Changing a minibinder against a bacterial PTS EIIA type-2 domain

The target is a bacterial PTS EIIA type-2 domain-containing protein.

Target sequence: MLWMRKEAILSELVDLLERSEKVGNKRKFLIDFLNREKKASTGIGHGIAVPHIRSMQAKQFVLGFARSREGYDFDSMDNGLVHLFFVMAAPPYDDTLYLKVFKALAEILRFDYFREELLNASSEYEIIRAIKRME

Starting binder sequence: SRKTAGELIKEMKEIKAEVEEFKRNLPIPGDDVKERMEINLLADDFDFWLEDLDRLMSELRKDPDSEETREEFERFKKMFERSKKILGLDN

The two are predicted to dock like this:
């Protein structure tokens, strides 16, 4: 198990979410992500990981995106590298947005061509444009 | 009058049984991204619901008149019912 590398990746993703200023205690927030990841890998295959939690430290819904062209070993279900990370958190009793966004991502990310477009995008603008085309 | 702590704990146990049934029926996903994401999400919310109900019952046993715990359970129930609709678990 490559737990220490998963911890480092999750720490970077938490840093990304904290920049939104919608997160409380950063250390507790990271612990929540680590505890979730220990239960079952969020590396779901096809180059994608979706680290996600309900946390007292999320003041509101937050979503982050990270890409690694080289990929990381994230203990993915298909034993492949992960290149696309969709990290999200919501308050414990978020009753709509968390689930709706997660399901919308699931619908879009099932398409090979969309995953390839995100992987090959040269800028954040191209990523945003690819997402808009799926609307 | 408002429900007793005993009545609330019974209600919480009934919801727990419902969630435990959902969890028992959770399929093993194939190689489809959508299936894997959605099953991951369901498993998470089932575990969250079970753990949070256990916490709420523990708090209510310690303080049967806690307005904070009672208000939290009302928020839980609203979230639970809306989540079931979004996840396709209601009838």

All structures and binding outcomes described here are computed predictions, with no measured affinities behind them.

The first design changes the binder by Asn40Tyr/Phe76Ile. Asn40, in helix 2, hydrogen-bonds to target Arg36 and rests against target His52, while Phe76, in helix 3, lies against target Tyr93. Predicted binding is reduced, so the starting sequence remains the incumbent, the best design so far. Tyr40 reaches target Ile44 and Met77 but gives up the hydrogen bond, and Ile76 has no lasting contact with the target. Either loss could outweigh the added nonpolar contact.

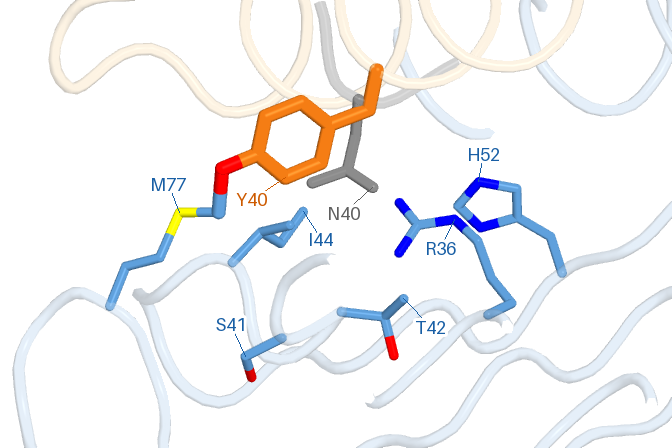
Asn40Tyr is shown near target Arg36, Ile44, His52 and Met77, with the old side chain gray, the new one orange and target residues blue. Each close-up shows one of several predicted models, with close polar atoms joined by dashes; the description keeps to bonds found in a majority of the models.

Val33Tyr/Arg82His alters a valine in helix 2 that nestles among target His46, Ile48, Leu109 and Arg110, and an arginine in helix 3 that forms a salt bridge with target Asp95. The design scores far below the incumbent. Tyr33 gains target Ile44 and the Gly45 backbone but leaves Ile48, and binder Asp31 loses its hydrogen bonds to target His46. His82 trades the salt bridge for a backbone hydrogen bond. The bulky tyrosine may displace the neighboring binder loop, although the lost charge pair could also matter.

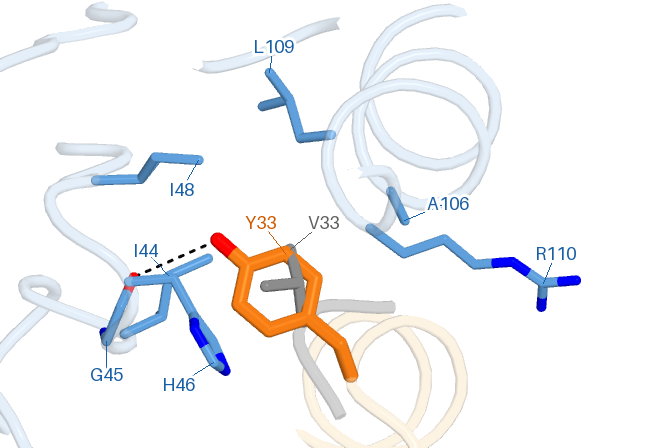
Val33Tyr is shown with target Gly45, His46, Ile48, Leu109 and Arg110.

In Asp32Tyr/Phe48Val, the binder's original loop aspartate pairs with target Arg110, and its phenylalanine in helix 2 covers target Arg54, Pro92 and Tyr93. Predicted affinity falls sharply. Neither replacement keeps a stable contact, and binder Met79 also parts from target Tyr93. Tyrosine lacks the charge for a salt bridge, and valine is probably too short to span the surface that the ring covered.

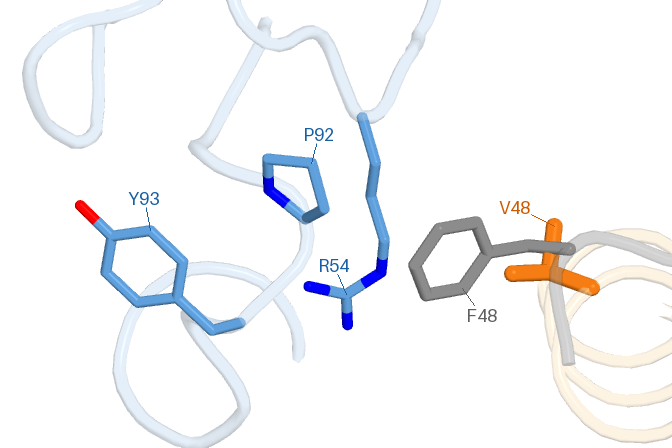
Phe48Val is shown with target Arg54, Pro92 and Tyr93.

Asn40His/Leu56Lys revisits the asparagine bonded to target Arg36 and replaces a helix 2 leucine that only grazes target Tyr93. Predicted binding is essentially unchanged, and the incumbent stays. His40 keeps the Arg36 hydrogen bond and also reaches target Ile44, Met77 and the Ser41 backbone, while Lys56 hydrogen-bonds to Tyr93. These additions bring no net gain, perhaps because exposed polar groups must give up bonds to water to make them.

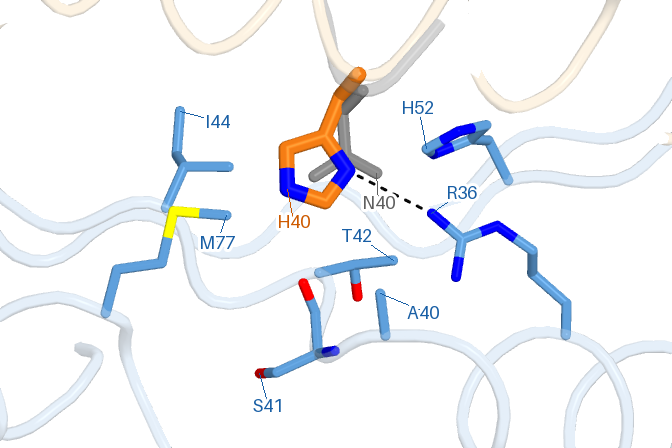
Asn40His is shown with target Arg36, Ser41, Ile44, His52 and Met77.

The next design is Met37Ala/Asp47Asn, with both changes in helix 2. Met37 sits in a hydrophobic pocket formed by target Ile44, Val50, Phe102, Leu105, Ala106 and Leu109, and Asp47 pairs with target Lys39. The changes are expected to reduce affinity. Ala37 reaches only Phe102 and Ala106, and neutral Asn47 no longer holds the lysine. An underfilled pocket and a missing salt bridge are both plausible costs.

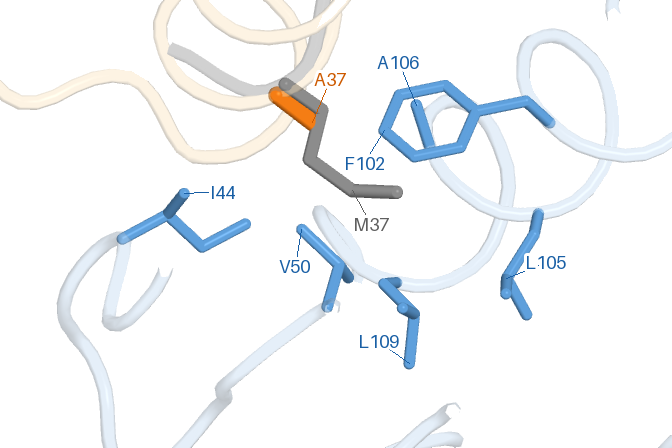
Met37Ala is shown with target Ile44, Val50, Phe102, Leu105, Ala106 and Leu109.

Val33Glu/Ser83Ile replaces the valine beside target His46, Ile48, Leu109 and Arg110, together with a helix 3 serine that brushes target Arg54 and Leu99. Predicted binding is weaker. Glu33 hydrogen-bonds to His46 but abandons the rest of the patch, and binder Asp31 again loses its hold on that histidine. Ile83 remains at the margin of the interface. As with tyrosine, the result suggests that a compact nonpolar residue suits position 33 better.

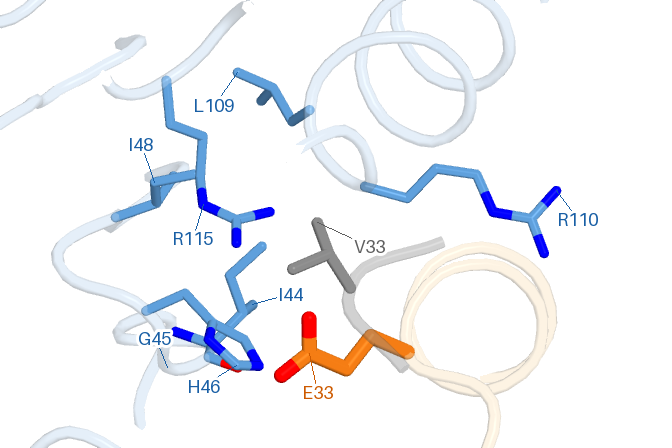
Val33Glu is shown with target His46, Ile48, Leu109 and Arg110.

Met37Leu/Ile86Phe exchanges the methionine in the hydrophobic pocket and a helix 3 isoleucine lying against target Leu99 and Lys100. This design scores about level with the incumbent and is not kept. Leu37 retains target Ile44, Val50, Phe102 and Ala106 but misses Leu105 and Leu109, while Phe86 extends to target Lys103. Both sites seem to tolerate another large hydrophobic residue, though a small loss and a small gain could be canceling.

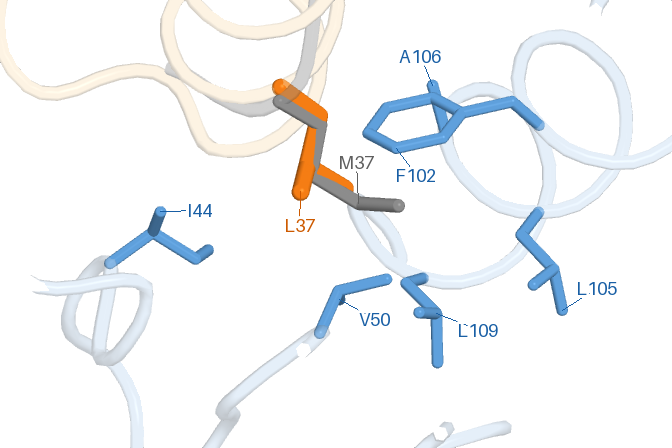
Met37Leu is shown with target Ile44, Val50, Phe102, Leu105, Ala106 and Leu109.

In Asp45His/Leu56Lys, the helix 2 aspartate being replaced forms a salt bridge with target Arg54, and the leucine lies at the edge of target Tyr93. Predicted affinity rises greatly, and this design becomes the incumbent. His45 hydrogen-bonds to Arg54 and fits against it and target Tyr98 and Leu99. Lys56 again bonds to Tyr93, and binder Asn40 gains a bond to the target's Ser41 backbone. Since Lys56 gave no net benefit alongside His40, position 45 is the likelier source of the gain. A neutral polar group may be cheaper to bury here than a carboxylate.

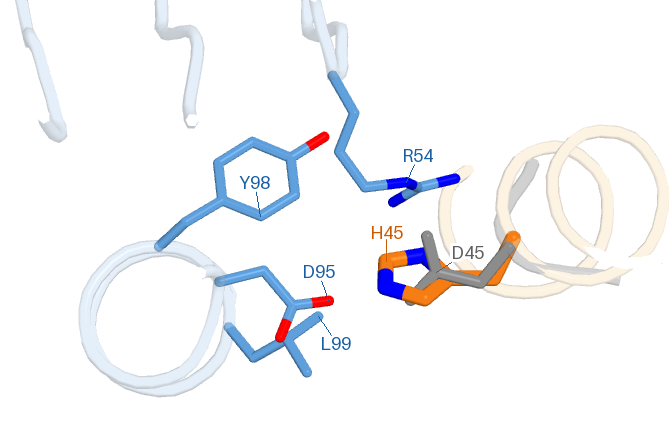
Asp45His is shown with target Arg54, Asp95, Tyr98 and Leu99.

Glu38Arg/Leu87Phe is made on this new background, where binder Glu38 sits near the like-charged target Glu107 and binder Leu87 touches target Leu99. Predicted binding is reduced. Arg38 finds no lasting partner despite the charge reversal. Phe87 still meets Leu99, but binder Leu41 loses that contact, and binder Ile86 loses target Thr96 and Lys100. The larger ring may disturb the packing around it.

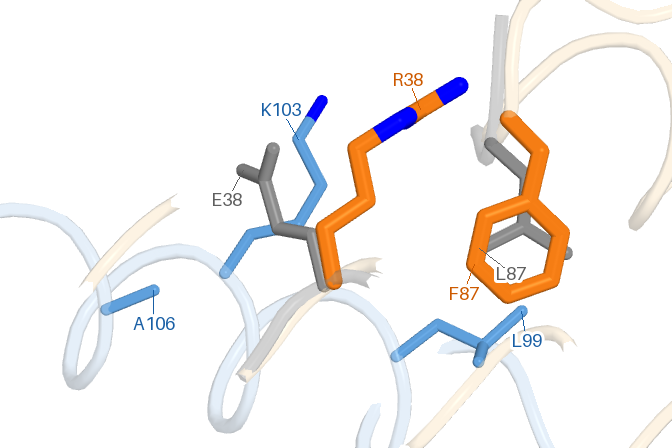
Glu38Arg and Leu87Phe are shown with target Leu99, Lys103 and Ala106.

His45Asp/Asp52Glu reverts the histidine that contacts target Arg54, Tyr98 and Leu99, and lengthens a helix 2 aspartate hydrogen-bonded to target Tyr93. The design scores below the incumbent. Asp45 recovers the Arg54 salt bridge but loses Tyr98 and Leu99. Glu52 keeps its predecessor's contacts, although binder Arg55 loses its bond to Tyr93. With Lys56 still present, the result supports a preference for a neutral residue at position 45, without excluding a cost from Glu52.

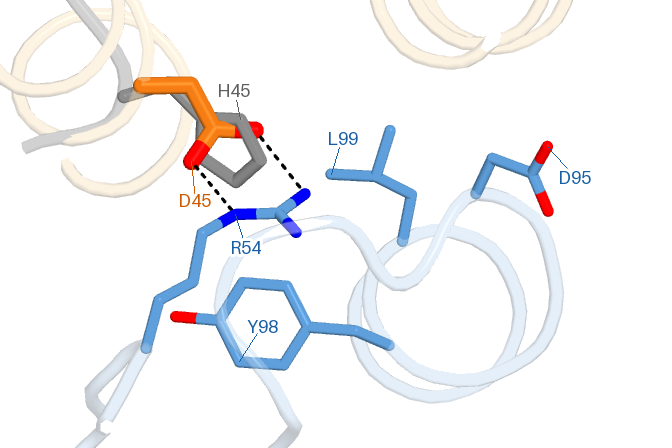
His45Asp is shown with target Arg54, Asp95, Tyr98 and Leu99.

Asp32Ile/Arg82Met removes the binder's salt bridge to target Arg110 and an arginine that now hydrogen-bonds to target Thr96 and the Tyr93 backbone. Predicted binding is much weaker. Ile32 makes no persistent contact, Met82 only skims Thr96, and binder Asp31 loses its backbone bond to target His46. Both sites probably need polar interactions that these hydrophobic side chains cannot supply.

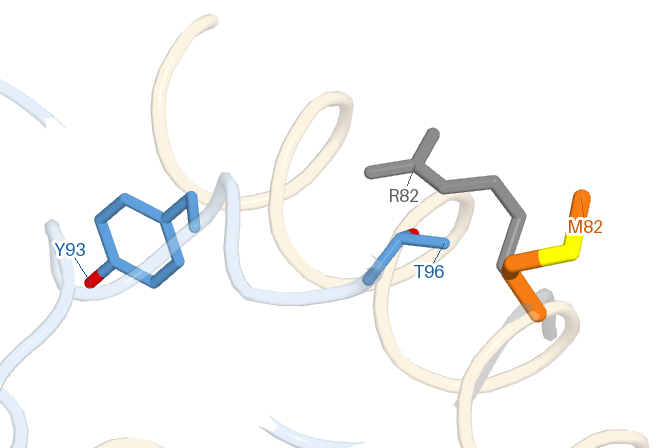
Arg82Met is shown with target Tyr93 and Thr96.

Asp32Leu/Asn40Tyr changes the same partner of target Arg110, along with the asparagine bonded to target Arg36 and Ser41. Predicted affinity falls steeply. Leu32 does not engage the target, and binder Val33 slips from Arg110. Tyr40 keeps the Ser41 bond and spreads over target Thr42, Ile44 and Met77, but again loses Arg36. Tyrosine, isoleucine and leucine at position 32 all accompany large predicted losses, which points to the salt bridge even though each comes with a second change.

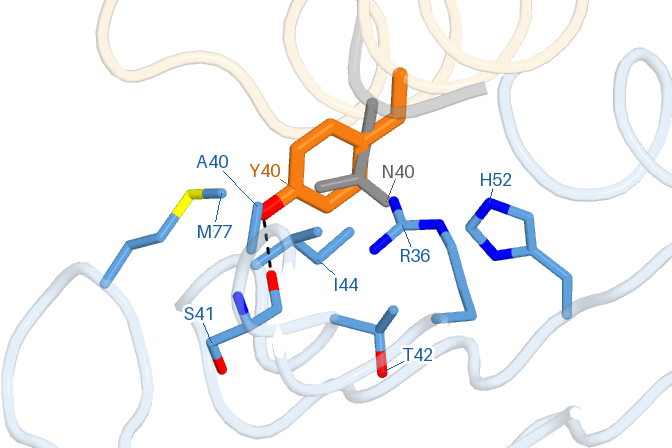
Asn40Tyr is shown with target Arg36, Ser41, Thr42, Ile44 and Met77.

With Glu38Ala/Lys56Ile, the binder gives up the glutamate near target Glu107 and the lysine bonded to target Tyr93. The design scores far below the incumbent. Neither new residue holds a contact, binder Asp52 also separates from Tyr93, and binder His45 leaves target Tyr98. Lys56 may help organize the polar groups around Tyr93, perhaps mattering more here than its first appearance suggested. Any relief of repulsion at position 38 is not enough to compensate.

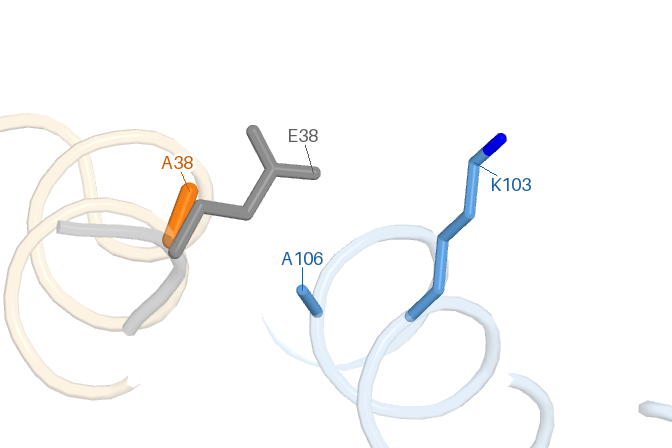
Glu38Ala is shown with target Lys103 and Ala106.

Lys34Val/His45Tyr alters a helix 2 lysine that pairs with target Glu107 and lies along target Ala106 and Arg110, as well as the histidine beside target Arg54. The pair is expected to reduce affinity greatly. Val34 keeps Ala106 and Arg110 but cannot form the salt bridge. Tyr45 preserves the packing and hydrogen-bonds to target Asp95 instead of Arg54. The lost charge pair, the lost Arg54 bond or the larger ring could each be responsible.

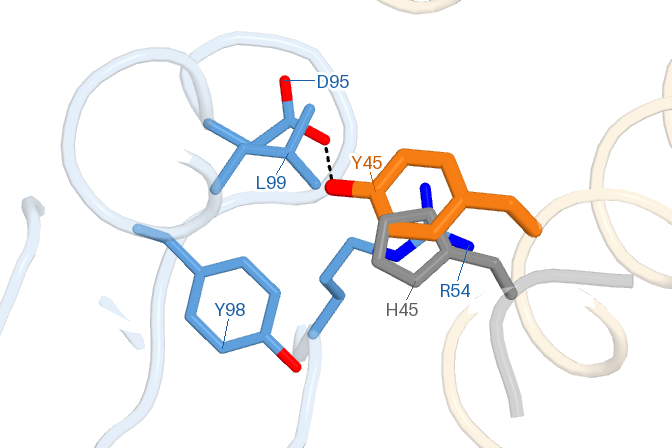
His45Tyr is shown with target Arg54, Asp95, Tyr98 and Leu99.

In Asp31Gln/Ser83Ile, the binder's loop aspartate bonds to target His46 through both backbone and side chain, and its serine now hydrogen-bonds to target Asp95. Predicted binding is greatly reduced. Gln31 keeps only the backbone bond, Ile83 exchanges Asp95 for contact with target Leu99, and binder Asn40 loses the target's Ser41 backbone. Short polar side chains seem better placed at both sites.

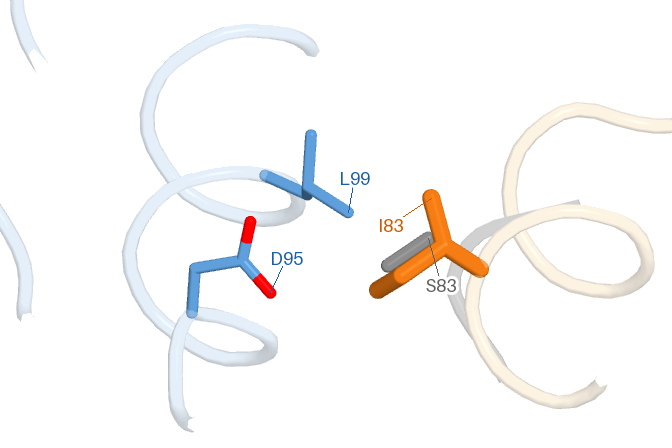
Ser83Ile is shown with target Asp95 and Leu99.

Glu72Lys/Ser83Asp reverses the charge of a helix 3 glutamate resting against target Tyr93 and replaces the serine bonded to target Asp95. Predicted affinity drops markedly. Lys72 largely withdraws from Tyr93. Asp83 forms a salt bridge with target Arg54 but sits close to the negative Asp95, and binder His45 loses target Tyr98. Repulsion may outweigh the new ion pair, although Lys72 could share the cost.

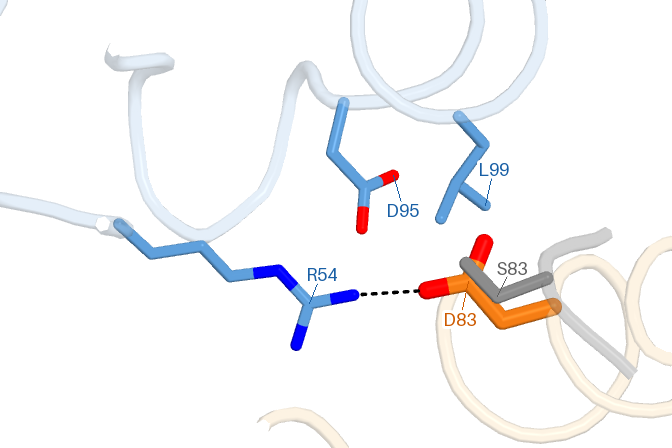
Ser83Asp is shown with target Arg54, Asp95 and Leu99.

His45Thr/Ser58Glu replaces the histidine against target Arg54, Tyr98 and Leu99, and a helix 2 serine with no regular target contact. Predicted binding is improved, and the design becomes the incumbent. Thr45 keeps the hydrogen bond and packing with Arg54 but not Tyr98 or Leu99. Glu58 stays clear of the target, and binder Met79 regains target Asp95. The contacts do not readily explain the gain, and neither change is isolated. They do suggest that a neutral partner for Arg54 matters more at position 45 than broad packing.

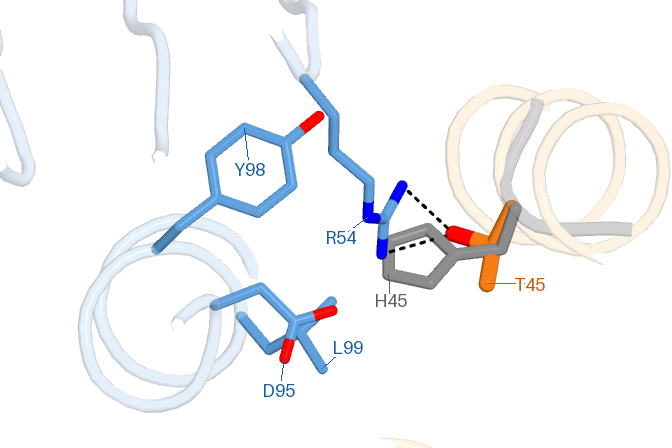
His45Thr is shown with target Arg54, Asp95, Tyr98 and Leu99.

This design is the best overall. It carries Asp45Thr/Leu56Lys/Ser58Glu relative to the start, and its predicted binding is far stronger.

Final binder sequence: SRKTAGELIKEMKEIKAEVEEFKRNLPIPGDDVKERMEINLLADTFDFWLEDLDRKMEELRKDPDSEETREEFERFKKMFERSKKILGLDN

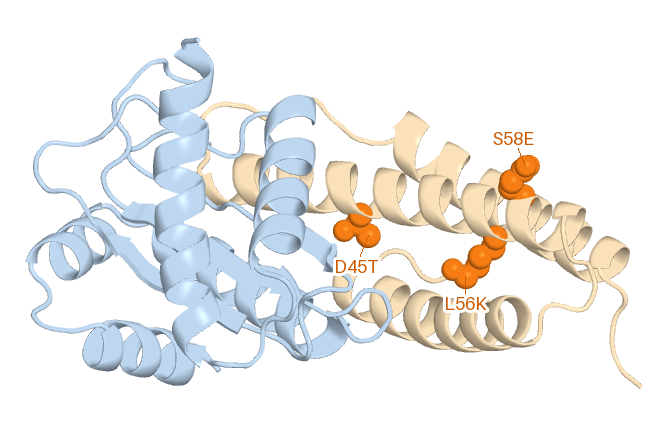
The final complex is shown with the target pale blue, the binder pale orange and the side chains that differ from the start as orange spheres.

The predictions favor a binder with a hydrophobic center bordered by well-placed polar groups, although the paired changes make each preference an inference. The center uses a compact valine at binder position 33, methionine or leucine at 37 in the pocket around target Phe102, and Leu41, Ile86 and Leu87 against target Leu99. Binder Phe48 covers target Arg54 and Pro92. Target Tyr93 is held by binder Glu72, Phe76 and Met79, with hydrogen bonds from Asp52, Arg55 and Lys56.

Among the polar positions, the predictions favor threonine or histidine at binder position 45, bonded to target Arg54, and asparagine or histidine at 40, bonded to target Arg36. They also favor keeping binder Asp31 beside target His46, Asp32 with target Arg110, Lys34 with target Glu107, Arg82 near target Thr96 and Ser83 beside target Asp95. They disfavor shrinking the hydrophobic anchors, placing tyrosine at binder positions 33, 40 or 45, adding a carboxylate at 45 or 83, and replacing bonded polar side chains with hydrophobic ones.